The starting design is a 63-residue minibinder that lays two helices against a largely helical face of its target, an anti-sigma factor antagonist from Planomonospora (possibly a single domain of that protein). All structures and binding outcomes described here come from computation, and none has been measured in an experiment.

Target sequence: MTPAPGRTPAFTASAGLHDDAVIVRAIGELDLAAAPILREQVERIWALPEVAVLIMDLSELTFCDSTGLSVLVAALRRSRERGTRFLLAGVGGRLARILALTGLDEAFTRYPDVTTALQAAAGRSAQRDGDRASGPDAAPAGAP

Starting design: PNPAIRRLLDEMEEAMPDFIQIIIDLDRRRDRFNGDDDEAYRIIRRALRRLVRDYLEMLYGNR

The predicted pose of the binder on its target:
């Protein structure tokens, strides 16, 4: 018996903007069947002009296998080619263990959640400019 | 990088799920290897982890 229709949540990937960062929220099981969904969402981001930071929110990811990890590796490759900073947020214990087992853990910059990742992205910009650097050309922070 | 290197990176990306899966499978089977087989398992796993790690280091391109 198949599951009931409606919002049957095999896997979803949605994107949103926050300041000059794009946040992709991945929800559900990231496996062979879901990989094209995430890959296509990330490809839409590469079609956008001048994305400074991409944050992959994995906090609602319930499963990730080698195919899922390979999508993250491909996104990392593309982010490096474009000069986009690629950050992971909300990496759960099982995914963290697989990252360590495969040697991928050092390749990804990880934060506990999206809020922390956003603060680090903004703080790194401010710290790069903050002492005696020239004026900032980053995306607008908050209002004065 | 030149076109030949870019093509190699594309091939690595396509093969990455297989390399990752092999590393995971070898780790899952670690307790079943003995003697010379255990040494071969260790060598293969280390080589695959090194290959994945070197690919990722190339992506950072610092030099």
């Amino acid at each position: 018996m198949t599951p009931a229709p409606g919002r049957t949540p095999a896997f979803t990937a949605s994107a949103g903007l926050h300041d000059d960062a794009v946040i992709v929220r991945a929800i559900g099981e990231l496996d062979l069947a879901a990989a094209p969904i995430l890959r296509e969402q990330v490809e839409r981001i590469w079609a956008l002009p001048e994305v400074a930071v991409l944050i992959m929110d994995l906090s609602e990811l319930t499963f990730c296998d080698s195919t899922g990890l390979s999508v993250l590796v491909a996104a990392l490759r593309r982010s490096r080619e474009r000069g986009t900073r690629f950050l992971l947020a909300g990496v759960g214990g099982r995914l963290a263990r697989i990252l360590a087992l495969t040697g991928l853990d050092e390749a990804f910059t990880r934060y506990p959640d999206v809020t922390t990742a956003l603060q680090a992205a903004a703080g790194r910009s401010a710290q790069r400019d903050g002492d005696r650097a020239s004026g900032p050309d980053a995306a607008p922070a908050g209002a004065p | 990088p030149n076109p030949a290197i870019r093509r190699l990176l594309d091939e690595m990306e396509e093969a990455m799920p297989d390399f990752i899966q092999i590393i995971i499978d070898l780790d899952r089977r670690r307790d079943r290897f003995n003697g010379d087989d255990d040494e071969a398992y260790r060598i293969i796993r280390r080589a695959l982890r090194r290959l994945v790690r070197d690919y990722l280091e190339m992506l950072y391109g610092n030099r």

Along the binder's first helix, Asp10 and Glu13 form salt bridges with target Arg77, Met16 touches target Val73, and Pro17, Ile20 and Gln21 gather around target Ser66. On the second helix, Arg49 hydrogen bonds to the backbone of target Ala100 and Leu101, Val52 and Leu56 rest against target Leu104, and Tyr60 reaches target Arg80 and Ala107. Below, residues numbered up to 63 are the binder's and higher numbers are the target's. Each round is compared with the reference, the best design so far, which stays in place unless a variant outranks it.

Round 1 combines E13N and R45V and ranks worse. The variant cannot be placed reliably on the target. Glu13 pairs with target Arg77 and touches Ala74, whereas Arg45 only grazes Leu101. A shorter, neutral asparagine cannot form that salt bridge, a plausible cost, although the changes are not separated.

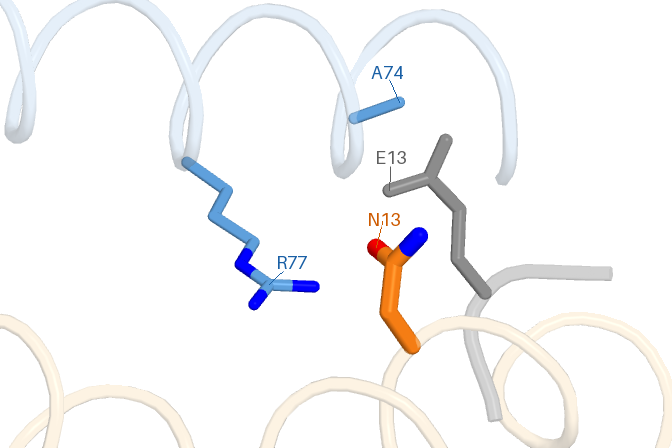
Close-up of E13N near target Ala74 and Arg77, with the old side chain gray, the new one orange and target residues blue, as in all close-ups. Dashes in these pictures mark polar contacts in a single prediction; the text goes by what most predictions agree on, which may be fewer bonds.

In round 2, I20V alone is predicted to bind worse. Ile20 lies against target Ser66 and Leu69, and with valine the complex has no dependable arrangement. Valine keeps the branched shape but is one carbon shorter, suggesting that this spot needs the longer reach.

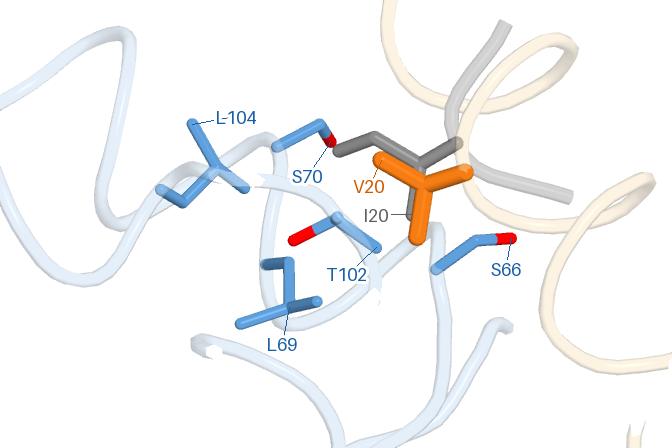
I20V with target Ser66, Leu69, Ser70, Thr102 and Leu104.

Round 3 pairs D10E with R49N and ranks worse, leaving the binder's position uncertain. Glutamate keeps the charge that Asp10 offers target Arg77 but moves it outward, while asparagine may be too short for the backbone hydrogen bonds of Arg49. Either could be responsible.

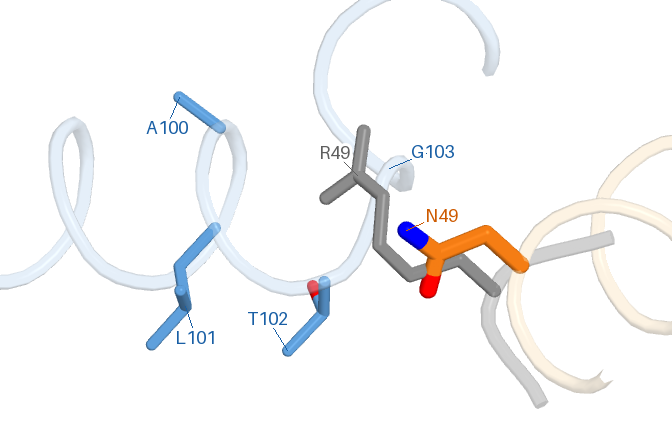
R49N, laid onto the earlier design's pose, with target Ala100, Leu101, Thr102 and Gly103.

With D10W and I23N, round 4 is predicted to bind worse and yields no trustworthy placement. Tryptophan removes an acidic partner of target Arg77, and asparagine puts a polar amide where Ile23 offers a nonpolar surface to target Thr102.

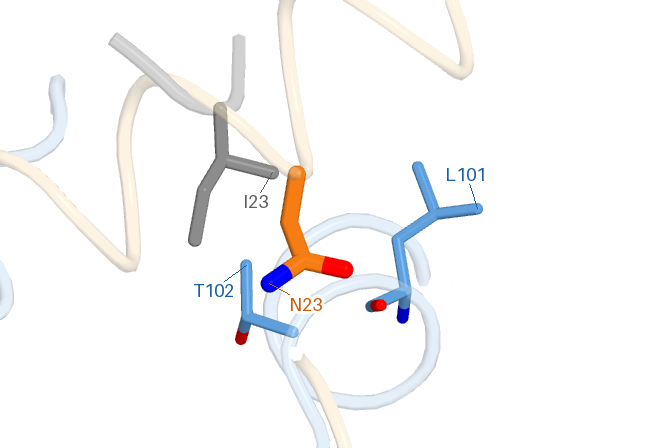
I23N with target Leu101 and Thr102.

R63S, in round 5, ranks about the same and is not kept. Neither arginine nor serine at the binder's tail holds a lasting contact with the target. Arg45 settles closer to target Leu101, without evident benefit.

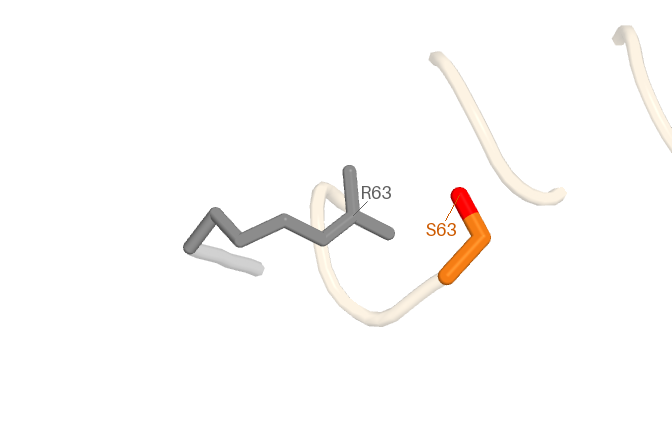
R63S, with the old binder laid onto the new pose and no target residue close enough to draw.

Round 6 introduces L48V, which is predicted to bind far better and becomes the reference. Neither side chain at this second-helix position touches the target consistently in this comparison, and the one new contact is between Ile20 and target Thr102. The smaller residue may let the helices seat differently, but the contacts do not explain so large a gain.

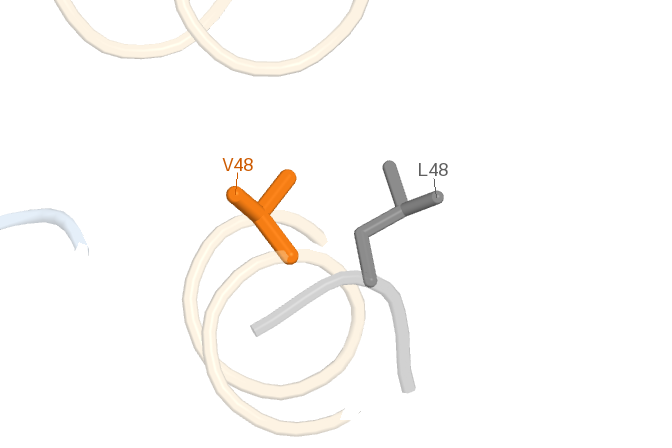
L48V, with no target residue close enough to draw.

R45I and Y60R together rank better in round 7, and both are carried forward. Ile45 brushes target Leu101 much as arginine does. Arg60 only skims target Arg80, giving up the tyrosine's closer contact there and its hydrogen bond to the Ala107 backbone. The Ile20 contact with Thr102 and the Arg49 bond to Ala100 also drop out. These losses leave the improvement unexplained, and neither change can be credited alone.

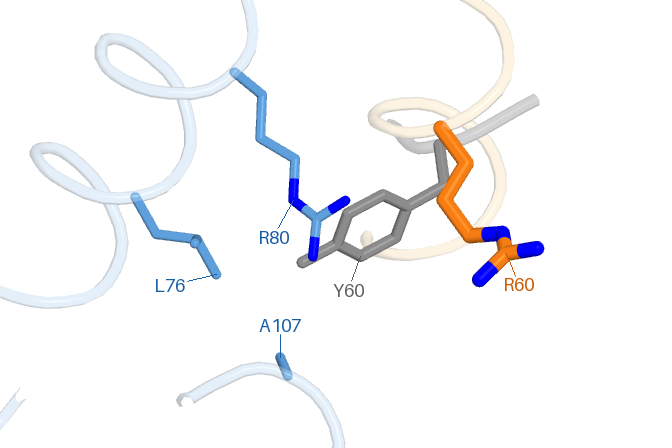
Y60R with target Leu76, Arg80 and Ala107.

Round 8, with R49E and L56R, ranks far worse, and no reliable complex emerges. Arg49 bonds to the backbone of target Leu101 and lies against Thr102 and Gly103, but glutamate cannot donate a side-chain hydrogen bond. Leu56 covers target Leu104 and Ala107, a nonpolar patch likely to be a poor home for arginine's charge.

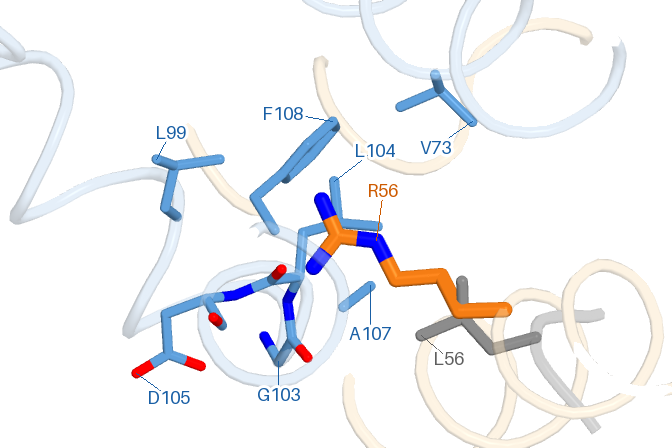
L56R, laid onto the earlier design's pose, with target Val73, Leu99, Gly103, Leu104, Asp105, Ala107 and Phe108.

Round 9 applies I20V to the current reference and is predicted to bind far worse. Valine still meets target Ser66 and Leu69 and adds Thr102, while Leu59 gains a contact with Arg80. The list of partners therefore does not account for the drop. As in round 2, the smaller side chain may fill the space less snugly.

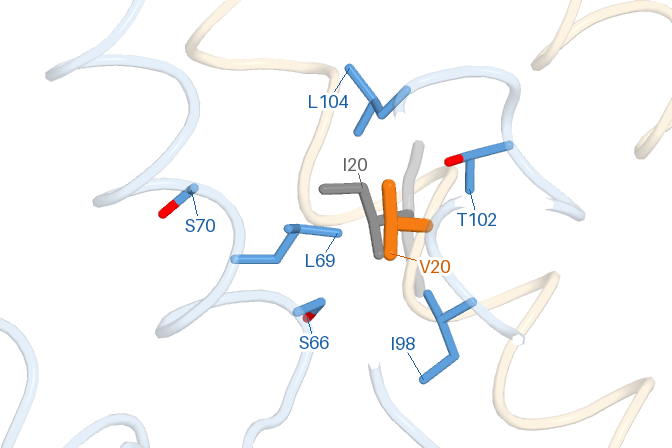
I20V with target Ser66, Leu69, Ser70, Ile98, Thr102 and Leu104.

D10E and I24L, the changes of round 10, rank far worse. Glu10 makes only glancing contact with target Arg77 in place of the salt bridge. Leu24 keeps target Ile98 but loses the isoleucine's contact with Ser66, and Arg49 leaves Thr102. Glu13 and Leu59 gain contacts with Arg77 and Arg80, respectively. Both substitutions preserve chemical class, so side-chain length and branching appear to matter at one or both positions.

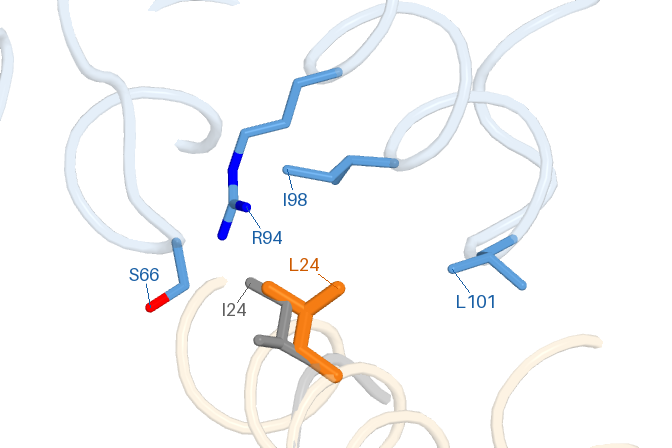
I24L with target Ser66, Arg94, Ile98 and Leu101.

In round 11, I45F with R49L ranks level with the reference and is not adopted. Phe45 remains at the fringe of target Leu101. Leu49 retains contact with Thr102 but loses Gly103 and the hydrogen bond to the Leu101 backbone. That bond seems dispensable here, unless the phenylalanine offsets its loss.

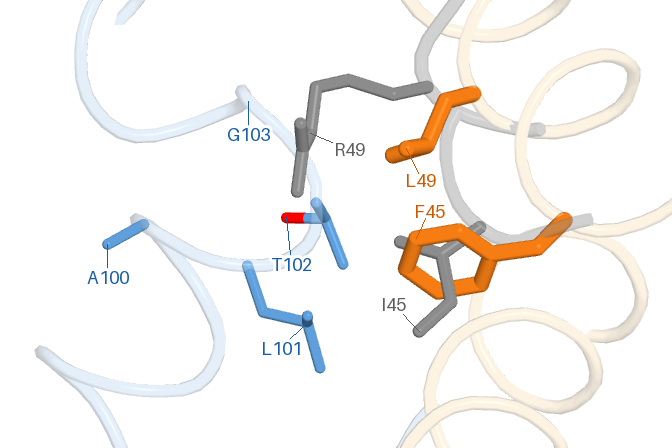
R49L and I45F with target Ala100, Leu101, Thr102 and Gly103.

Round 12 makes E13F and P17N, and the pair is predicted to bind worse. Phe13 trades Ala74 and the Arg77 salt bridge for contacts with target Ser70 and Val73. Asn17 hardly reaches Ser66 and Ser70, and the backbone hydrogen bond to Ser66 seen with proline is gone. Contacts shift along the helix: Ile20 moves from Leu69 to Thr102, Ile23 leaves Thr102, Gln21 bonds to the Ser66 backbone and Ile24 meets Asp65. The new contacts apparently fail to make up for those lost.

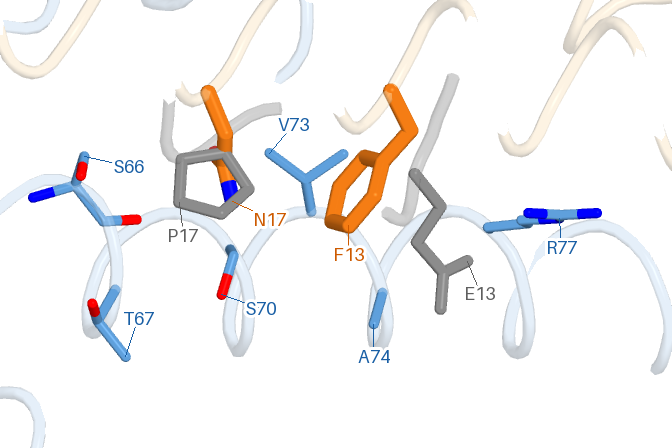
E13F and P17N with target Ser66, Thr67, Ser70, Val73, Ala74 and Arg77.

The combination of E13R and R63S in round 13 ranks far worse, with no credible placement of the binder. Because R63S has little effect on the starting design, E13R is the likelier cause. It sets a positive charge beside target Arg77 and, like asparagine and phenylalanine at this position, removes the salt bridge.

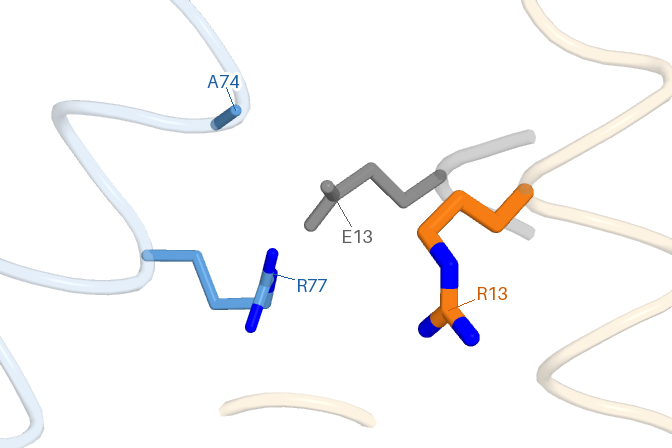
E13R with target Ala74 and Arg77.

Y55Q, alone in round 14, is predicted to bind far worse. Tyr55 on the second helix leans against target Val73, and with glutamine the binder's position is unresolved. A flexible polar side chain presumably cannot replace the ring's broad surface, either against the valine or within the binder.

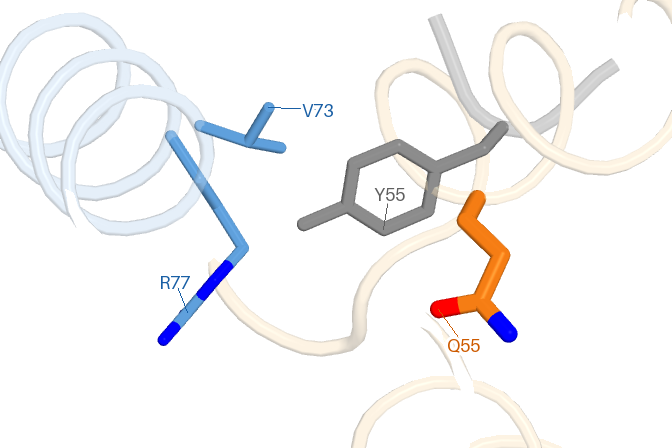
Y55Q with target Val73 and Arg77.

Round 15 joins Y55N to L59H and ranks far worse. Asn55 loses target Val73 and only grazes Arg77, while His59 keeps the leucine's contact with Arg77. The first helix is disturbed too: Asp10 loses its salt bridge, Glu13 leaves Ala74 and Met16 leaves Val73, although Glu13 draws closer to Arg77 and Ile20 gains Thr102. With round 14, this suggests that Tyr55 helps organize the interface around Val73.

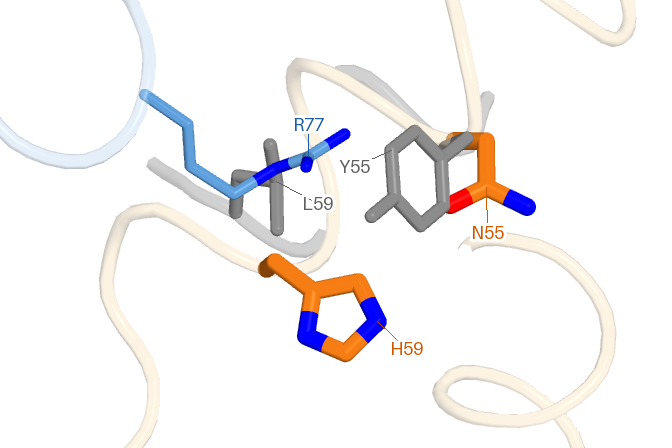
L59H and Y55N near target Arg77, with the old binder laid onto the new pose.

For round 16, I23Y and V52A give a design that ranks far worse and has no well-supported position on the target. Tyrosine may crowd the place where Ile23 meets target Leu101 and Thr102, and alanine may leave a gap where Val52 meets Leu104. Their effects cannot be told apart.

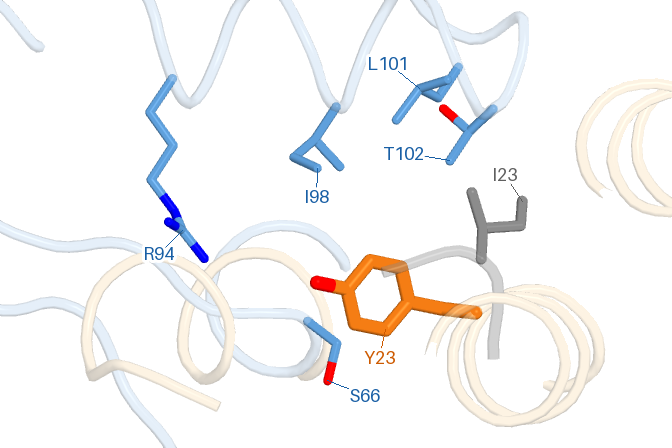
I23Y, laid onto the earlier design's pose, with target Ser66, Arg94, Ile98, Leu101 and Thr102.

Round 17 carries D10A and R28V and is predicted to bind far worse. Both new side chains lose touch with the target. Removing Arg28 should relieve repulsion from target Arg94, so the missing salt bridge between Asp10 and Arg77 is the more plausible cost. Added contacts of Glu13 with Arg77, Ile20 with Thr102 and Ile24 with Asp65 do not compensate.

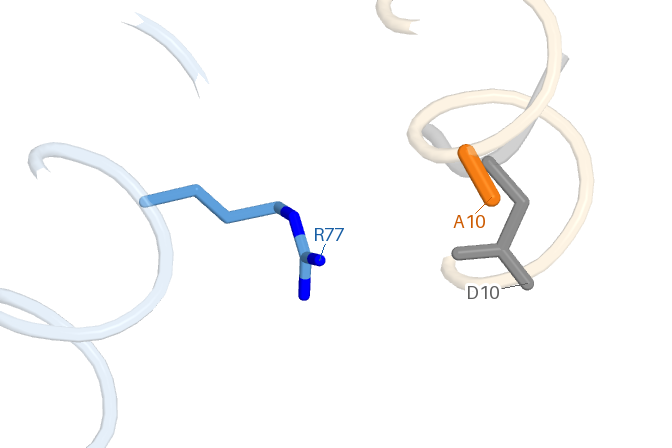
D10A with target Arg77.

P17K with R49Q ranks better in round 18 and becomes the reference. Lys17 keeps the backbone hydrogen bond to target Ser66 and the contact with Ser70, and also lies along Ser66 and Thr67. Gln49 loses Gly103 but preserves the Leu101 backbone bond and the Thr102 contact without a charge. Elsewhere, Arg6 gains a backbone hydrogen bond with Arg77 and Leu9 rests against that residue, Glu13 shifts from Ala74 to Val73, and Ile23 leaves Leu101 and Thr102. The longer reach of lysine may help, as may its greater compatibility with a helix than proline, but neither change is tested alone.

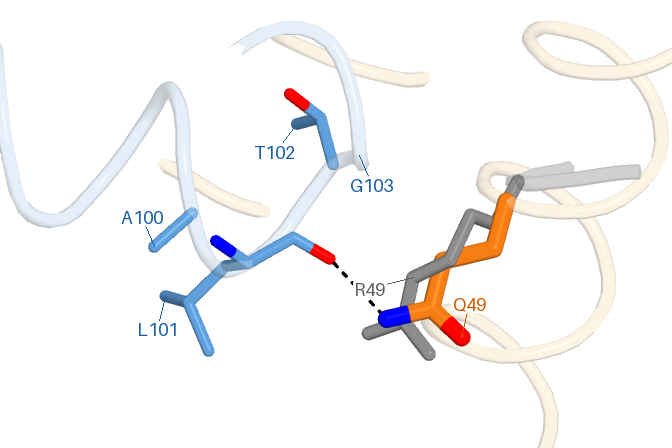
R49Q with target Ala100, Leu101, Thr102 and Gly103.

Round 19 combines I20V with D37P and is predicted to bind worse, so neither is kept. Val20 holds target Ser66 and Thr102 but loses Leu69. Position 37 has no lasting target contact before or after, though proline could affect the second helix. The result agrees with rounds 2 and 9 in favoring isoleucine.

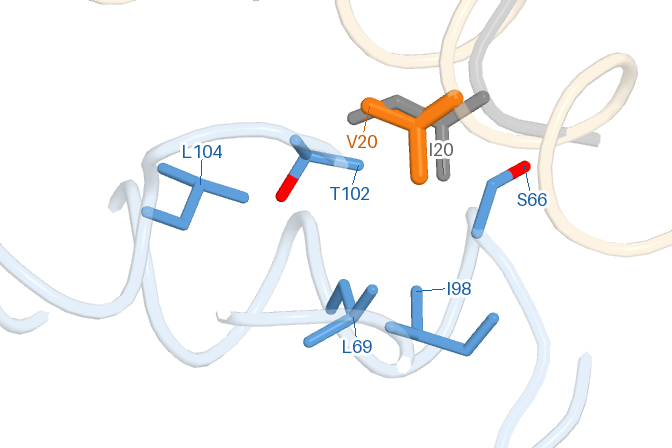
I20V with target Ser66, Leu69, Ile98, Thr102 and Leu104.

The best design is that of round 18, carrying P17K, R45I, L48V, R49Q and Y60R. It ranks far better than the start, and its interface is predicted with confidence.

Final design: PNPAIRRLLDEMEEAMKDFIQIIIDLDRRRDRFNGDDDEAYRIIIRAVQRLVRDYLEMLRGNR

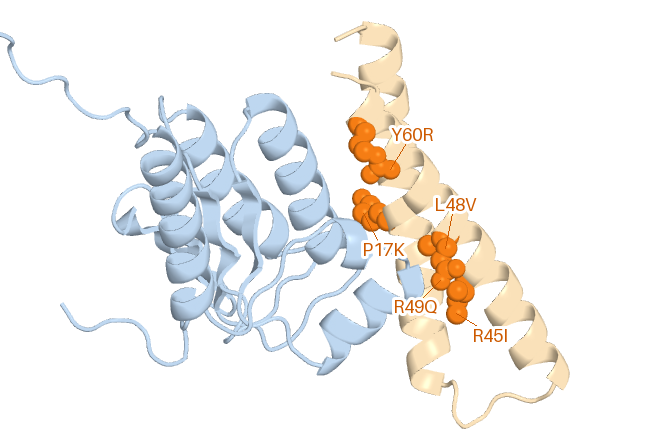
The whole final complex, with the target pale blue, the binder pale orange and side chains that differ from the start as orange spheres.

For this target, the predictions favor a nonpolar center bordered by acidic residues that meet its arginines. The clearest preferences, each from a single change, are isoleucine over valine at binder position 20, against target Ser66, Leu69 and Thr102; tyrosine over glutamine at 55, against Val73; and valine over leucine at 48, which touches Thr102 in the final model. Paired changes support keeping Asp10 and Glu13 opposite target Arg77, Ile24 beside Ser66 and Ile98, and Val52 and Leu56 over the Leu104 and Ala107 patch. They also favor Lys17 near Ser66 together with Gln49, which donates a hydrogen bond to the Leu101 backbone. Gln21 bonds to target Ser66 and Asp27 pairs with Arg94 and Arg97, though neither is varied.

The predictions argue against removing or reversing the charges at 10 and 13, shortening the side chain at 20 and putting a polar amide at 55. Less certainly, they disfavor lengthening Asp10, shrinking Val52, and placing a charge at 56 or an acid at 49. Even conservative substitutions can shift the ranking greatly, and a larger number of contacts is no guarantee of better predicted binding.